The starting design is an 85-residue minibinder that lays helices 1 and 4 against TsaE, a tRNA threonylcarbamoyladenosine biosynthesis protein from a Chlamydiota bacterium. Every structure and binding outcome here is computed, not measured.

Target: MIMKSYELNSVEETLSFGQDLAKQLPEGSILCFEGDLASGKTTMIKGIVSGMMDYPQDQVNSPTFVYLNIYEGDRIVYHFDLYRLEDPDEFLAMGFDELLDEGGVTCCIEWPERMAPYLPKPYIKVKLEHLGENRRLVTVLECGHEKI

Starting binder: MSPRERQIRPYLKILYRAAKRAVEDDPELVEEIRRLFEENLDNPESFAEVVKELKEIFKERGVKNYYSIKVVKWAEDVLDHIRSQ

Structure prediction before any mutation:
């Protein structure tokens, strides 16, 4: 996958980008979302889920305190939000590492740096940056294919 | 399967994996955990009871380590999450 950058000018465009991205994803993709609060990460994840299966968008929300929401339909998406994870070893204690190894399930990870020692490779980085107002720059990049 | 059942069944599976990890060095405890969860894995209404029973097993067997503390905390957070919906 080649690095590509796109400008998104509305919530609707962010949703549509996520839907289109979902159609291009290999099975078992791990997507790591970079961006500040309100950068559109969860909105893009709503788009990704709706692009993979028939699932109510209003039920796709950041999991916060429980770290993980699971969206099940014709496909399965694991949606991690690690903002409140202060110790990467908690990720292991919950057995979440086994979920990342399950293959065939798409994982969307918000705040992936909170689990840094255990972040699997390869993964797809989705970076969202503010461009002012409701404009965003999204950059999609494959990471970790090269030997460290 | 209802939306609630879809949400709770995966949490039960995660709780089972985490509980086993907390006692993995003790085959008798692993078996006790397996029996608790196998009776309940397909019953989303049982999540609260499973959390209660798991905590009692840990207390009675003297299980107190990093994993057991984190899994119980997480289970209680999930229970609060379910009840707030």
């Amino acid at each position: 996958m080649i690095m590509k950058s796109y400008e998104l000018n509305s919530v609707e465009e962010t949703l549509s980008f996520g839907q289109d991205l979902a159609k291009q994803l290999p099975e078992g993709s791990i997507l790591c979302f970079e961006g500040d609060l309100a950068s559109g990460k969860t909105t893009m994840i709503k788009g990704i889920v709706s692009g993979m299966m028939d699932y109510p968008q209003d039920q796709v929300n950041s999991p916060t305190f429980v770290y993980l929401n699971i969206y099940e339909g014709d496909r399965i998406v694991y949606h991690f939000d690690l903002y409140r994870l202060e110790d990467p070893d908690e990720f292991l204690a919950m057995g979440f590492d086994e979920l990342l190894d399950e293959g065939g399930v798409t994982c969307c990870i918000e705040w992936p740096e909170r689990m840094a020692p255990y972040l699997p490779k390869p993964y797809i980085k989705v970076k969202l940056e503010h461009l002012g107002e409701n404009r965003r720059l999204v950059t999609v990049l494959e990471c970790g294919h090269e030997k460290i | 399967m209802s939306p609630r059942e879809r949400q709770i069944r995966p949490y039960l599976k995660i709780l089972y994996r985490a509980a086993k990890r907390a006692v993995e060095d003790d085959p008798e405890l692993v078996e006790e955990i397996r029996r608790l969860f196998e009776e309940n894995l397909d019953n989303p209404e049982s999540f609260a009871e499973v959390v209660k029973e798991l905590k009692e097993i840990f207390k009675e067997r003297g299980v107190k380590n990093y994993y057991s503390i984190k899994v119980v905390k997480w289970a209680e957070d999930v229970l609060d999450h379910i009840r707030s919906q």

On helix 1, P10, I14 and A18 meet hydrophobic target residues, Y11 makes hydrogen bonds, and R17 and R21 pair with acidic side chains. Helix 4 runs from target D87 and E90 to the target loop holding V66 and Y67. Each variant mutates the incumbent, the best binder so far.

## Positions 7 and 81

What does Q7E/H81I do, given that Q7 grazes target Y55, N69 and I70, and H81 rests on target V66? It is expected to hurt. No reliable binding mode emerges, leaving the cause unclear.

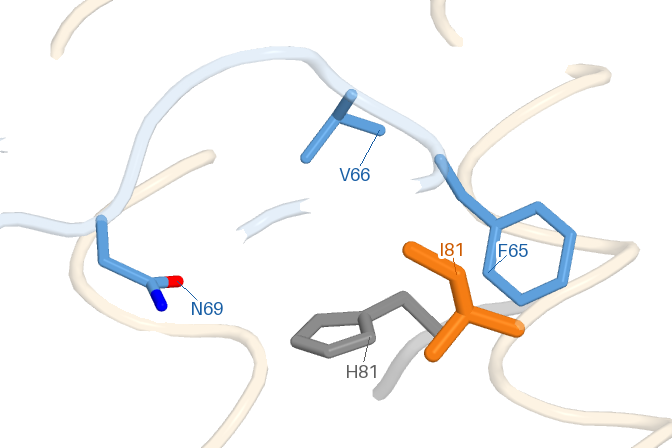
H81I near target F65, V66 and N69, with the old side chain gray, the new orange and target residues blue. Only one of the repeated predictions is pictured each time, with dashes for its possible hydrogen bonds; only those that persist from model to model count as bonds in the text.

## Positions 78 and 81

V78 and H81 both touch target V66, so what comes of enlarging them with V78I/H81W? Little change is expected, and the incumbent stays. Both still touch that valine, and binder W74 reaches target F96, but the bulk brings no evident benefit.

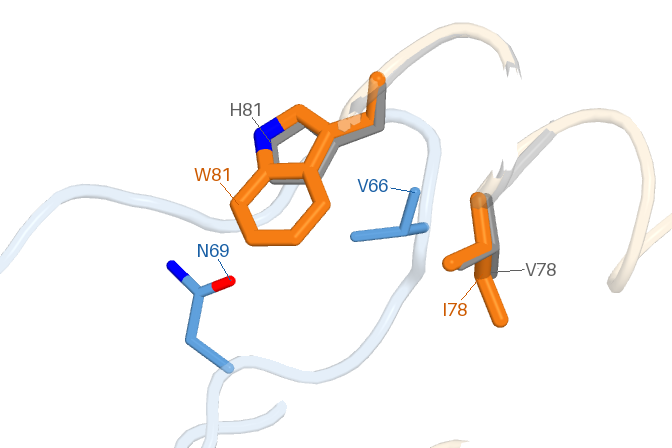
V78I and H81W beside target V66 and N69.

## Positions 6 and 70

How does R6Q/K70E fare, when R6 has no steady partner and K70 lies against target A93 and pairs with target E90? The pair is expected to hurt, and the binder's placement becomes uncertain. A glutamate facing target E90 would plausibly be repelled.

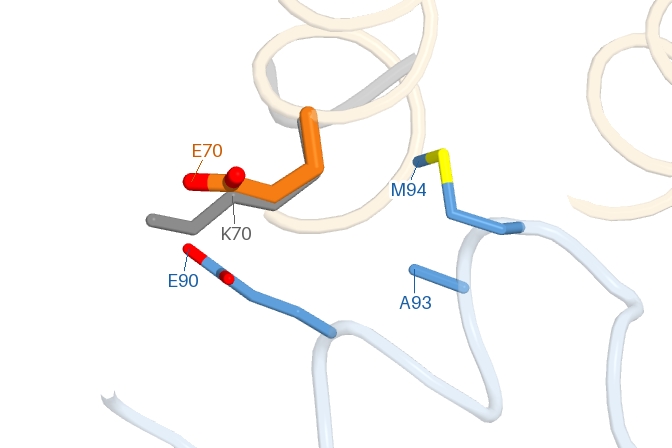
K70E with target E90, A93 and M94.

## Positions 77 and 80

What about D77R/D80E, where D77 skims target F65 and V66 and D80 makes no lasting contact? This variant is expected to hurt. It finds no dependable fit, which those sparse contacts do not explain.

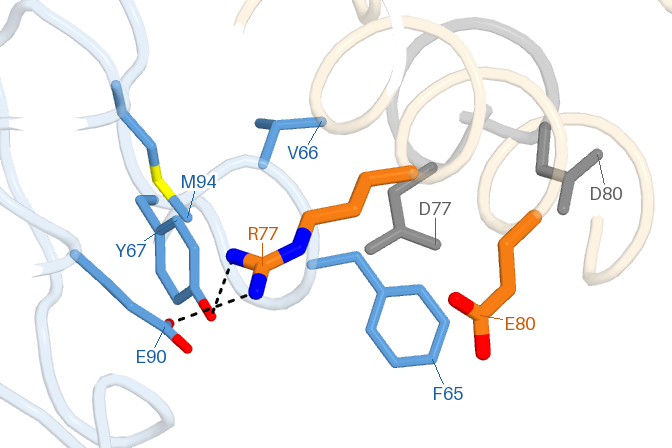
D77R and D80E with target F65, V66, Y67, E90 and M94.

## Positions 10 and 70

P10 sits on target I70, and K70 forms a salt bridge with target E90. What follows from P10R/K70T? It is expected to help greatly and becomes the incumbent.

R10 lies along target I70 and I76 and bridges to target E72 and E102, while T70 still touches target E90 and A93 without the charge pair. Binder P3, R6 and Q7 also settle against target Y55, E72 and I70, respectively. Arginine's long stem and charged tip seem suited to a hydrophobic patch rimmed with acids, though neither mutation is tested alone.

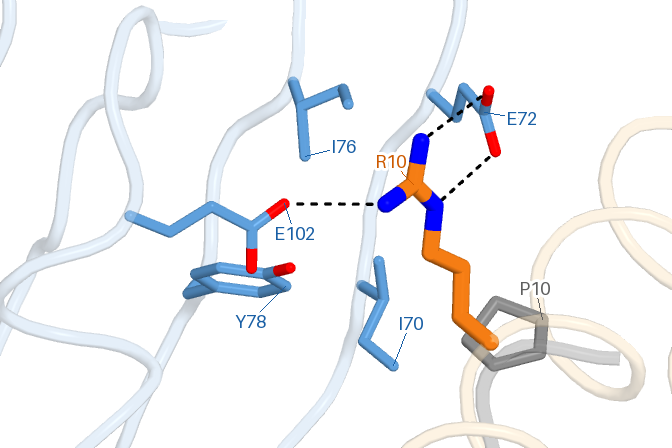
P10R among target I70, E72, I76, Y78 and E102.

## Positions 3 and 17

What happens with P3N/R17Y, when P3 leans on target Y55 and P56 and R17 pairs with target E98? It is expected to hurt badly, with no convincing placement. Losing either the proline's packing or the salt bridge could be responsible.

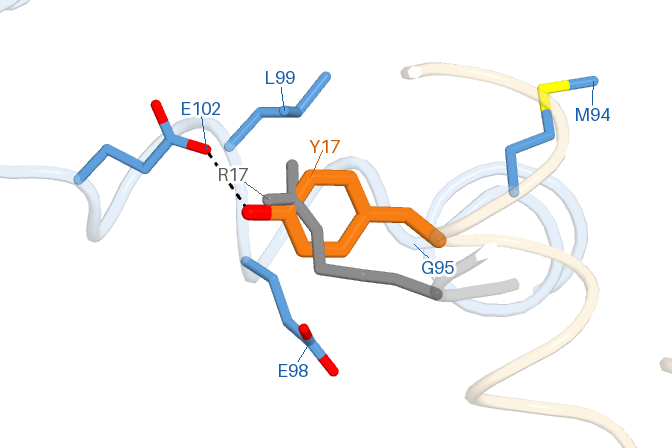
R17Y near target M94, E98, L99 and E102.

## Positions 9 and 11

R9 pairs with target E72, while Y11 touches target I70 and hydrogen-bonds to target N69 and the L68 backbone. Where does R9K/Y11E lead? It is expected to hurt severely, leaving the complex ill defined. Lysine preserves the charge, so the likelier cause is an acid replacing tyrosine's ring and hydroxyl.

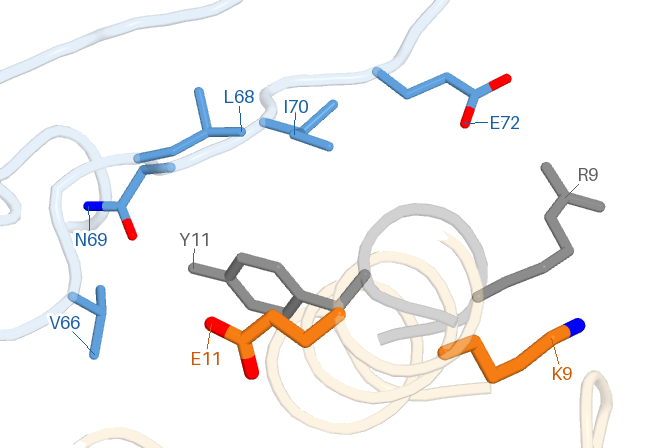
R9K and Y11E beside target L68, N69, I70 and E72.

## Positions 6 and 21

How about R6A/R21I, when R6 touches target E72 and R21 engages target D97, E98 and the L92 backbone? These mutations are expected to hurt greatly, and no clear docking remains. Isoleucine can make neither R21's salt bridges nor its hydrogen bond, which probably contributes.

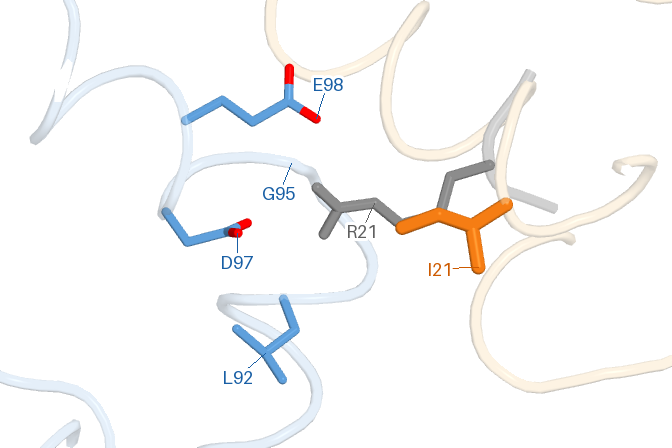
R21I laid onto the incumbent's pose, near target L92, D97 and E98.

## Positions 10 and 14

R10 bridges target E72 and E102, and I14 nestles against target F96 and L99. What does shortening them with R10T/I14V do? It is expected to hurt considerably. V14 keeps both partners, but T10 touches only target I70, and binder P3 leaves target Y55. The missing salt bridges look like the main cost.

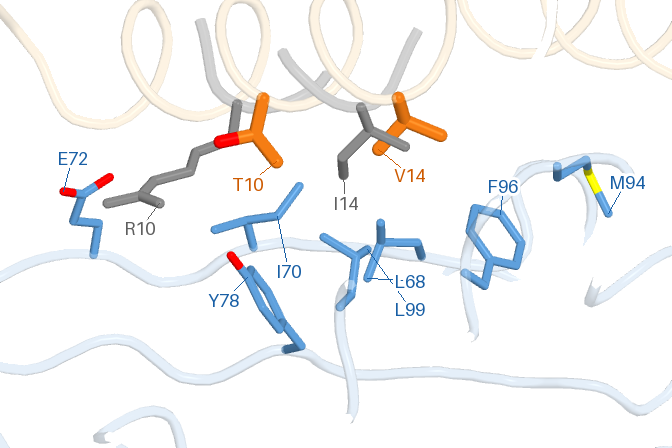
R10T and I14V with target I70, E72, F96 and L99.

## Positions 7 and 18

What comes of Q7V/A18L, given that Q7 hydrogen-bonds to the backbone of target I70 and A18 meets target M94? The variant is expected to hurt markedly. Both new residues touch the same partners, but valine's side chain cannot hydrogen-bond. Binder R10 and T70 gain packing, while P3 loses target Y55, R9 its salt bridge and Y11 its bond to target N69, suggesting that helix 1 sits less well.

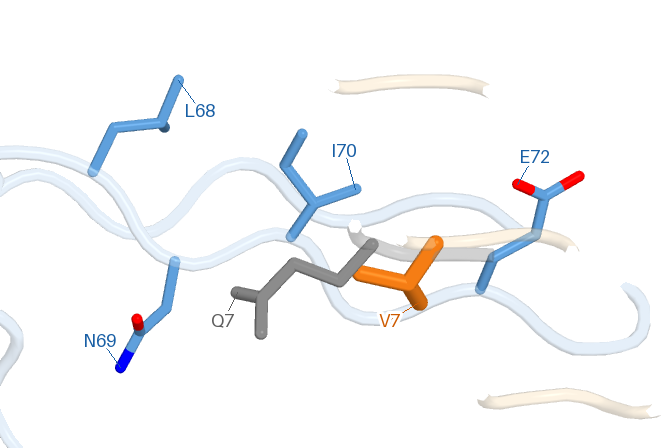
Q7V beside target L68, N69, I70 and E72.

## Positions 21 and 77

R21 holds target D97 and E98, whereas D77 only brushes target F65 and V66. How does R21N/D77M turn out? It is expected to hurt sharply, with no trustworthy arrangement. Asparagine, short and neutral, probably cannot stand in for arginine between the acids.

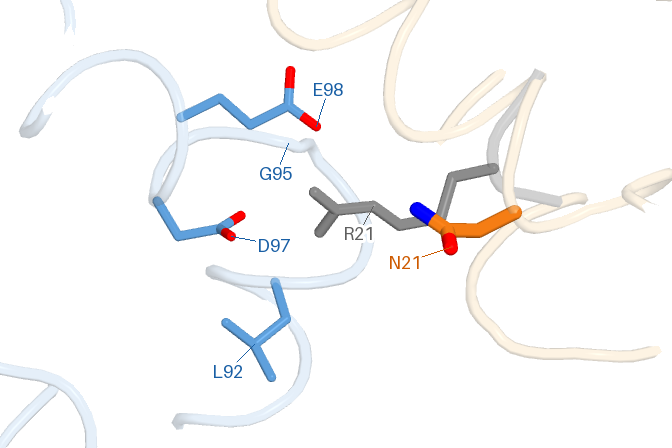
R21N laid onto the incumbent's pose, near target L92, D97 and E98.

## Positions 17 and 66

What of R17Y/Y66H, where R17 pairs with target E98 and Y66 hydrogen-bonds to target D87 and the E90 backbone? It is expected to hurt heavily, and the fit is unresolved. Both variants carrying R17Y fare poorly, casting suspicion on it, though histidine may also fall short of tyrosine's partners.

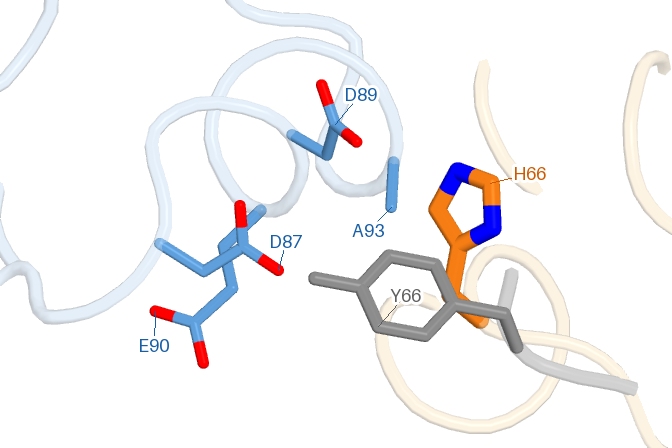
Y66H laid onto the incumbent's pose, near target D87, D89, E90 and A93.

## Positions 11 and 14

Y11 bonds to target L68 and N69, and I14 contacts target F96 and L99. What does Y11R/I14Y bring? It is expected to hurt a great deal, giving no settled complex. Arginine may not reproduce Y11's fit against the strand, and tyrosine may crowd the hydrophobic patch.

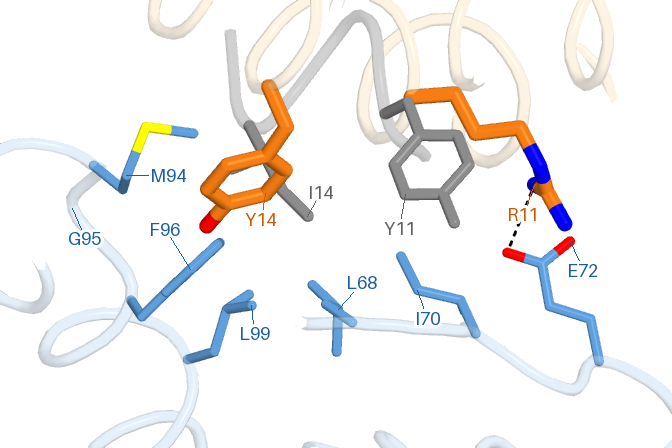
Y11R and I14Y among target L68, I70, F96 and L99.

## Positions 67 and 77

How does Y67R/D77M do, when Y67 covers target L92 and A93 and D77 hardly reaches target F65 and V66? It is expected to help, and both mutations carry forward.

M77 packs against target V66 and Y67, R67 retains target A93, and binder K73 gains a salt bridge to target E90. Binder R21 loses its bond to target L92, and W74 its packing on target V66. Methionine plausibly suits this hydrophobic loop better than aspartate, although it does not rescue the R21N variant and cannot take sole credit.

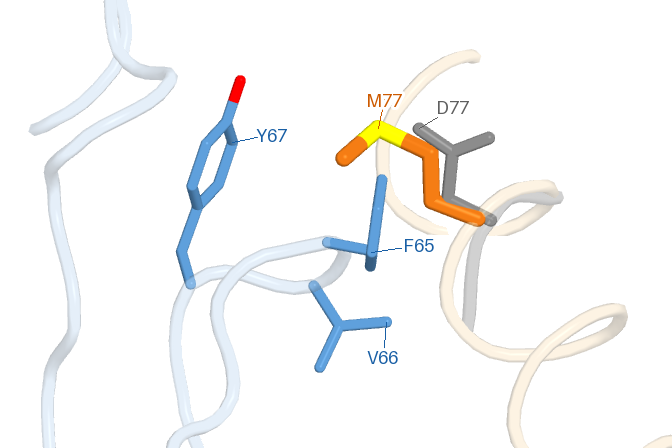
D77M beside target F65, V66 and Y67.

## Positions 40 and 67

Loop residue N40 has no stable target contact, and R67 touches target A93. Does N40P/R67D matter? It is expected neither to help nor to hurt, so the incumbent stands. Amid contact shifts elsewhere, D67 still meets target A93, suggesting that charge matters little here.

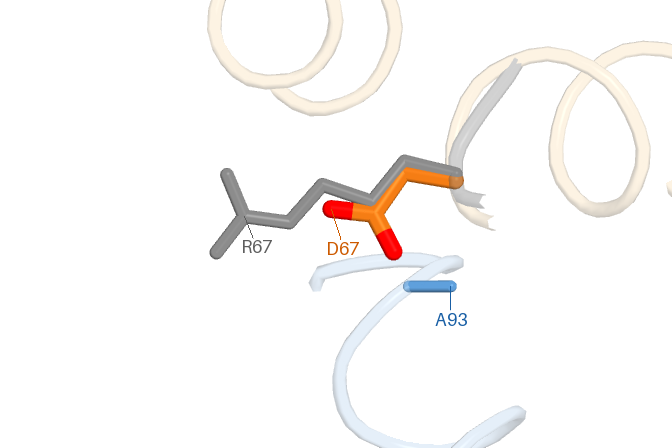
R67D next to target A93.

## Positions 59 and 67

And K59A/R67D, which changes the same neighbor of target A93 along with a helix 3 lysine outside the interface? Predicted binding is about the same, and neither mutation is kept. D67 holds its contact and binder M77 shifts from target V66 to F65, so position 67 again looks tolerant.

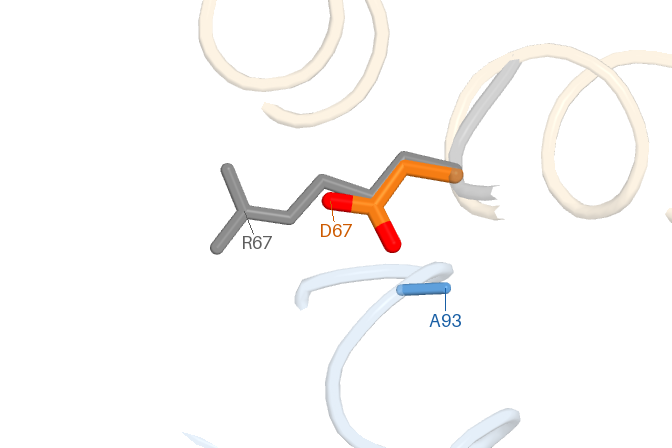
R67D with target A93.

## Positions 59 and 80

Neither K59 nor D80 steadily touches the target, so what does K59E/D80E do? No real difference is expected, and the incumbent remains. Both glutamates also lack partners, which probably explains it.

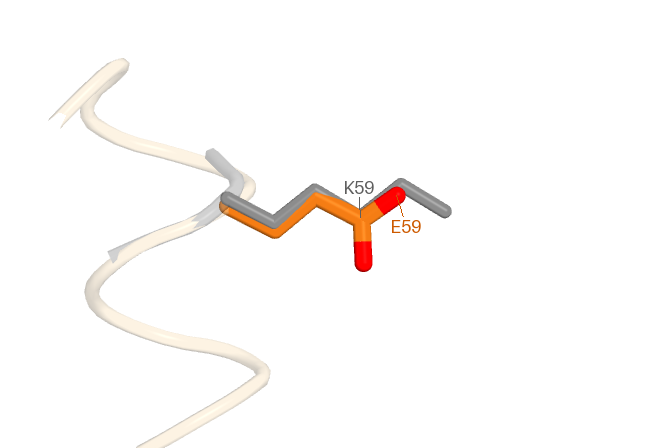
K59E, with no target residue close enough to draw.

## Positions 10 and 73

What follows R10K/K73Y, when R10 pairs with target E72 and E102 and K73 with target E90? It is expected to hurt greatly, leaving the binder's position in doubt. Lysine may not span the acids as arginine's broad tip does, and tyrosine cannot keep K73's salt bridge.

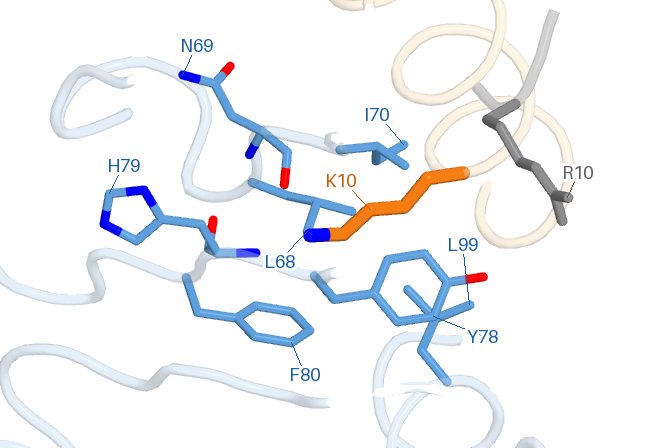
R10K laid onto the incumbent's pose, near target I70, Y78 and L99.

## Positions 9 and 14

R9 now only grazes target E72, while I14 rests on target F96 and L99. How does R9E/I14L fare? It is expected to hurt substantially. The binder docks differently, with L14 keeping only target F96 and E9 unpartnered. Charge repulsion or leucine's different branching could be the cause.

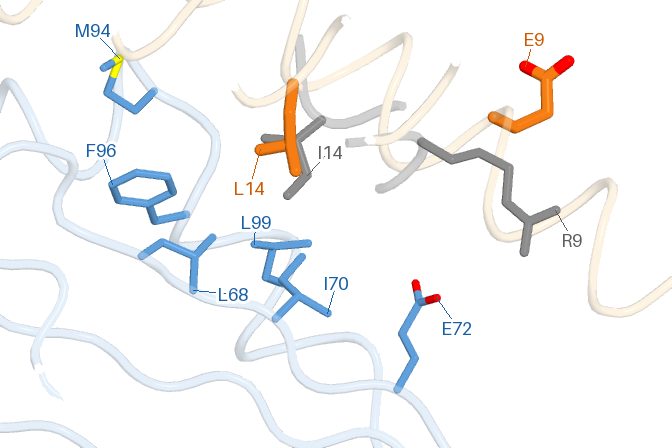
R9E and I14L with target I70, E72, F96 and L99.

## The resulting binder

The best design carries P10R/Y67R/K70T/D77M. Its interface is confidently modelled, and it is predicted to bind far better than the start.

Final binder: MSPRERQIRRYLKILYRAAKRAVEDDPELVEEIRRLFEENLDNPESFAEVVKELKEIFKERGVKNYRSITVVKWAEMVLDHIRSQ

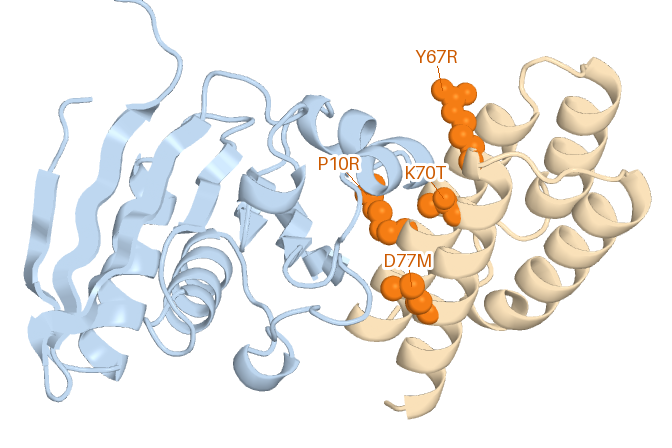
The final complex, with the target pale blue, the binder pale orange and mutated side chains as orange spheres.

## What does this target want?

On helix 1, the predictions favor arginine at 10, reaching across target I70 to E72 and E102, and arginines at 17 and 21 near target D97 and E98. They also favor hydrogen-bonding Q7 and Y11 along the target strand, with isoleucine at 14 and a small residue at 18 against target M94, F96 and L99.

On helix 4, the favored design has aromatic hydrogen-bond donors at 66 and 74, threonine at 70, lysine at 73 for target E90, and hydrophobic methionine at 77. Positions 40, 59 and 67 appear tolerant, and extra bulk at 78 and 81 adds no predicted benefit.

The predictions argue against acids at 7, 9, 11 or 70, against replacing the arginines at 10, 17 and 21, and against reshaping I14. Because the mutations come in pairs, each single-position preference remains an inference.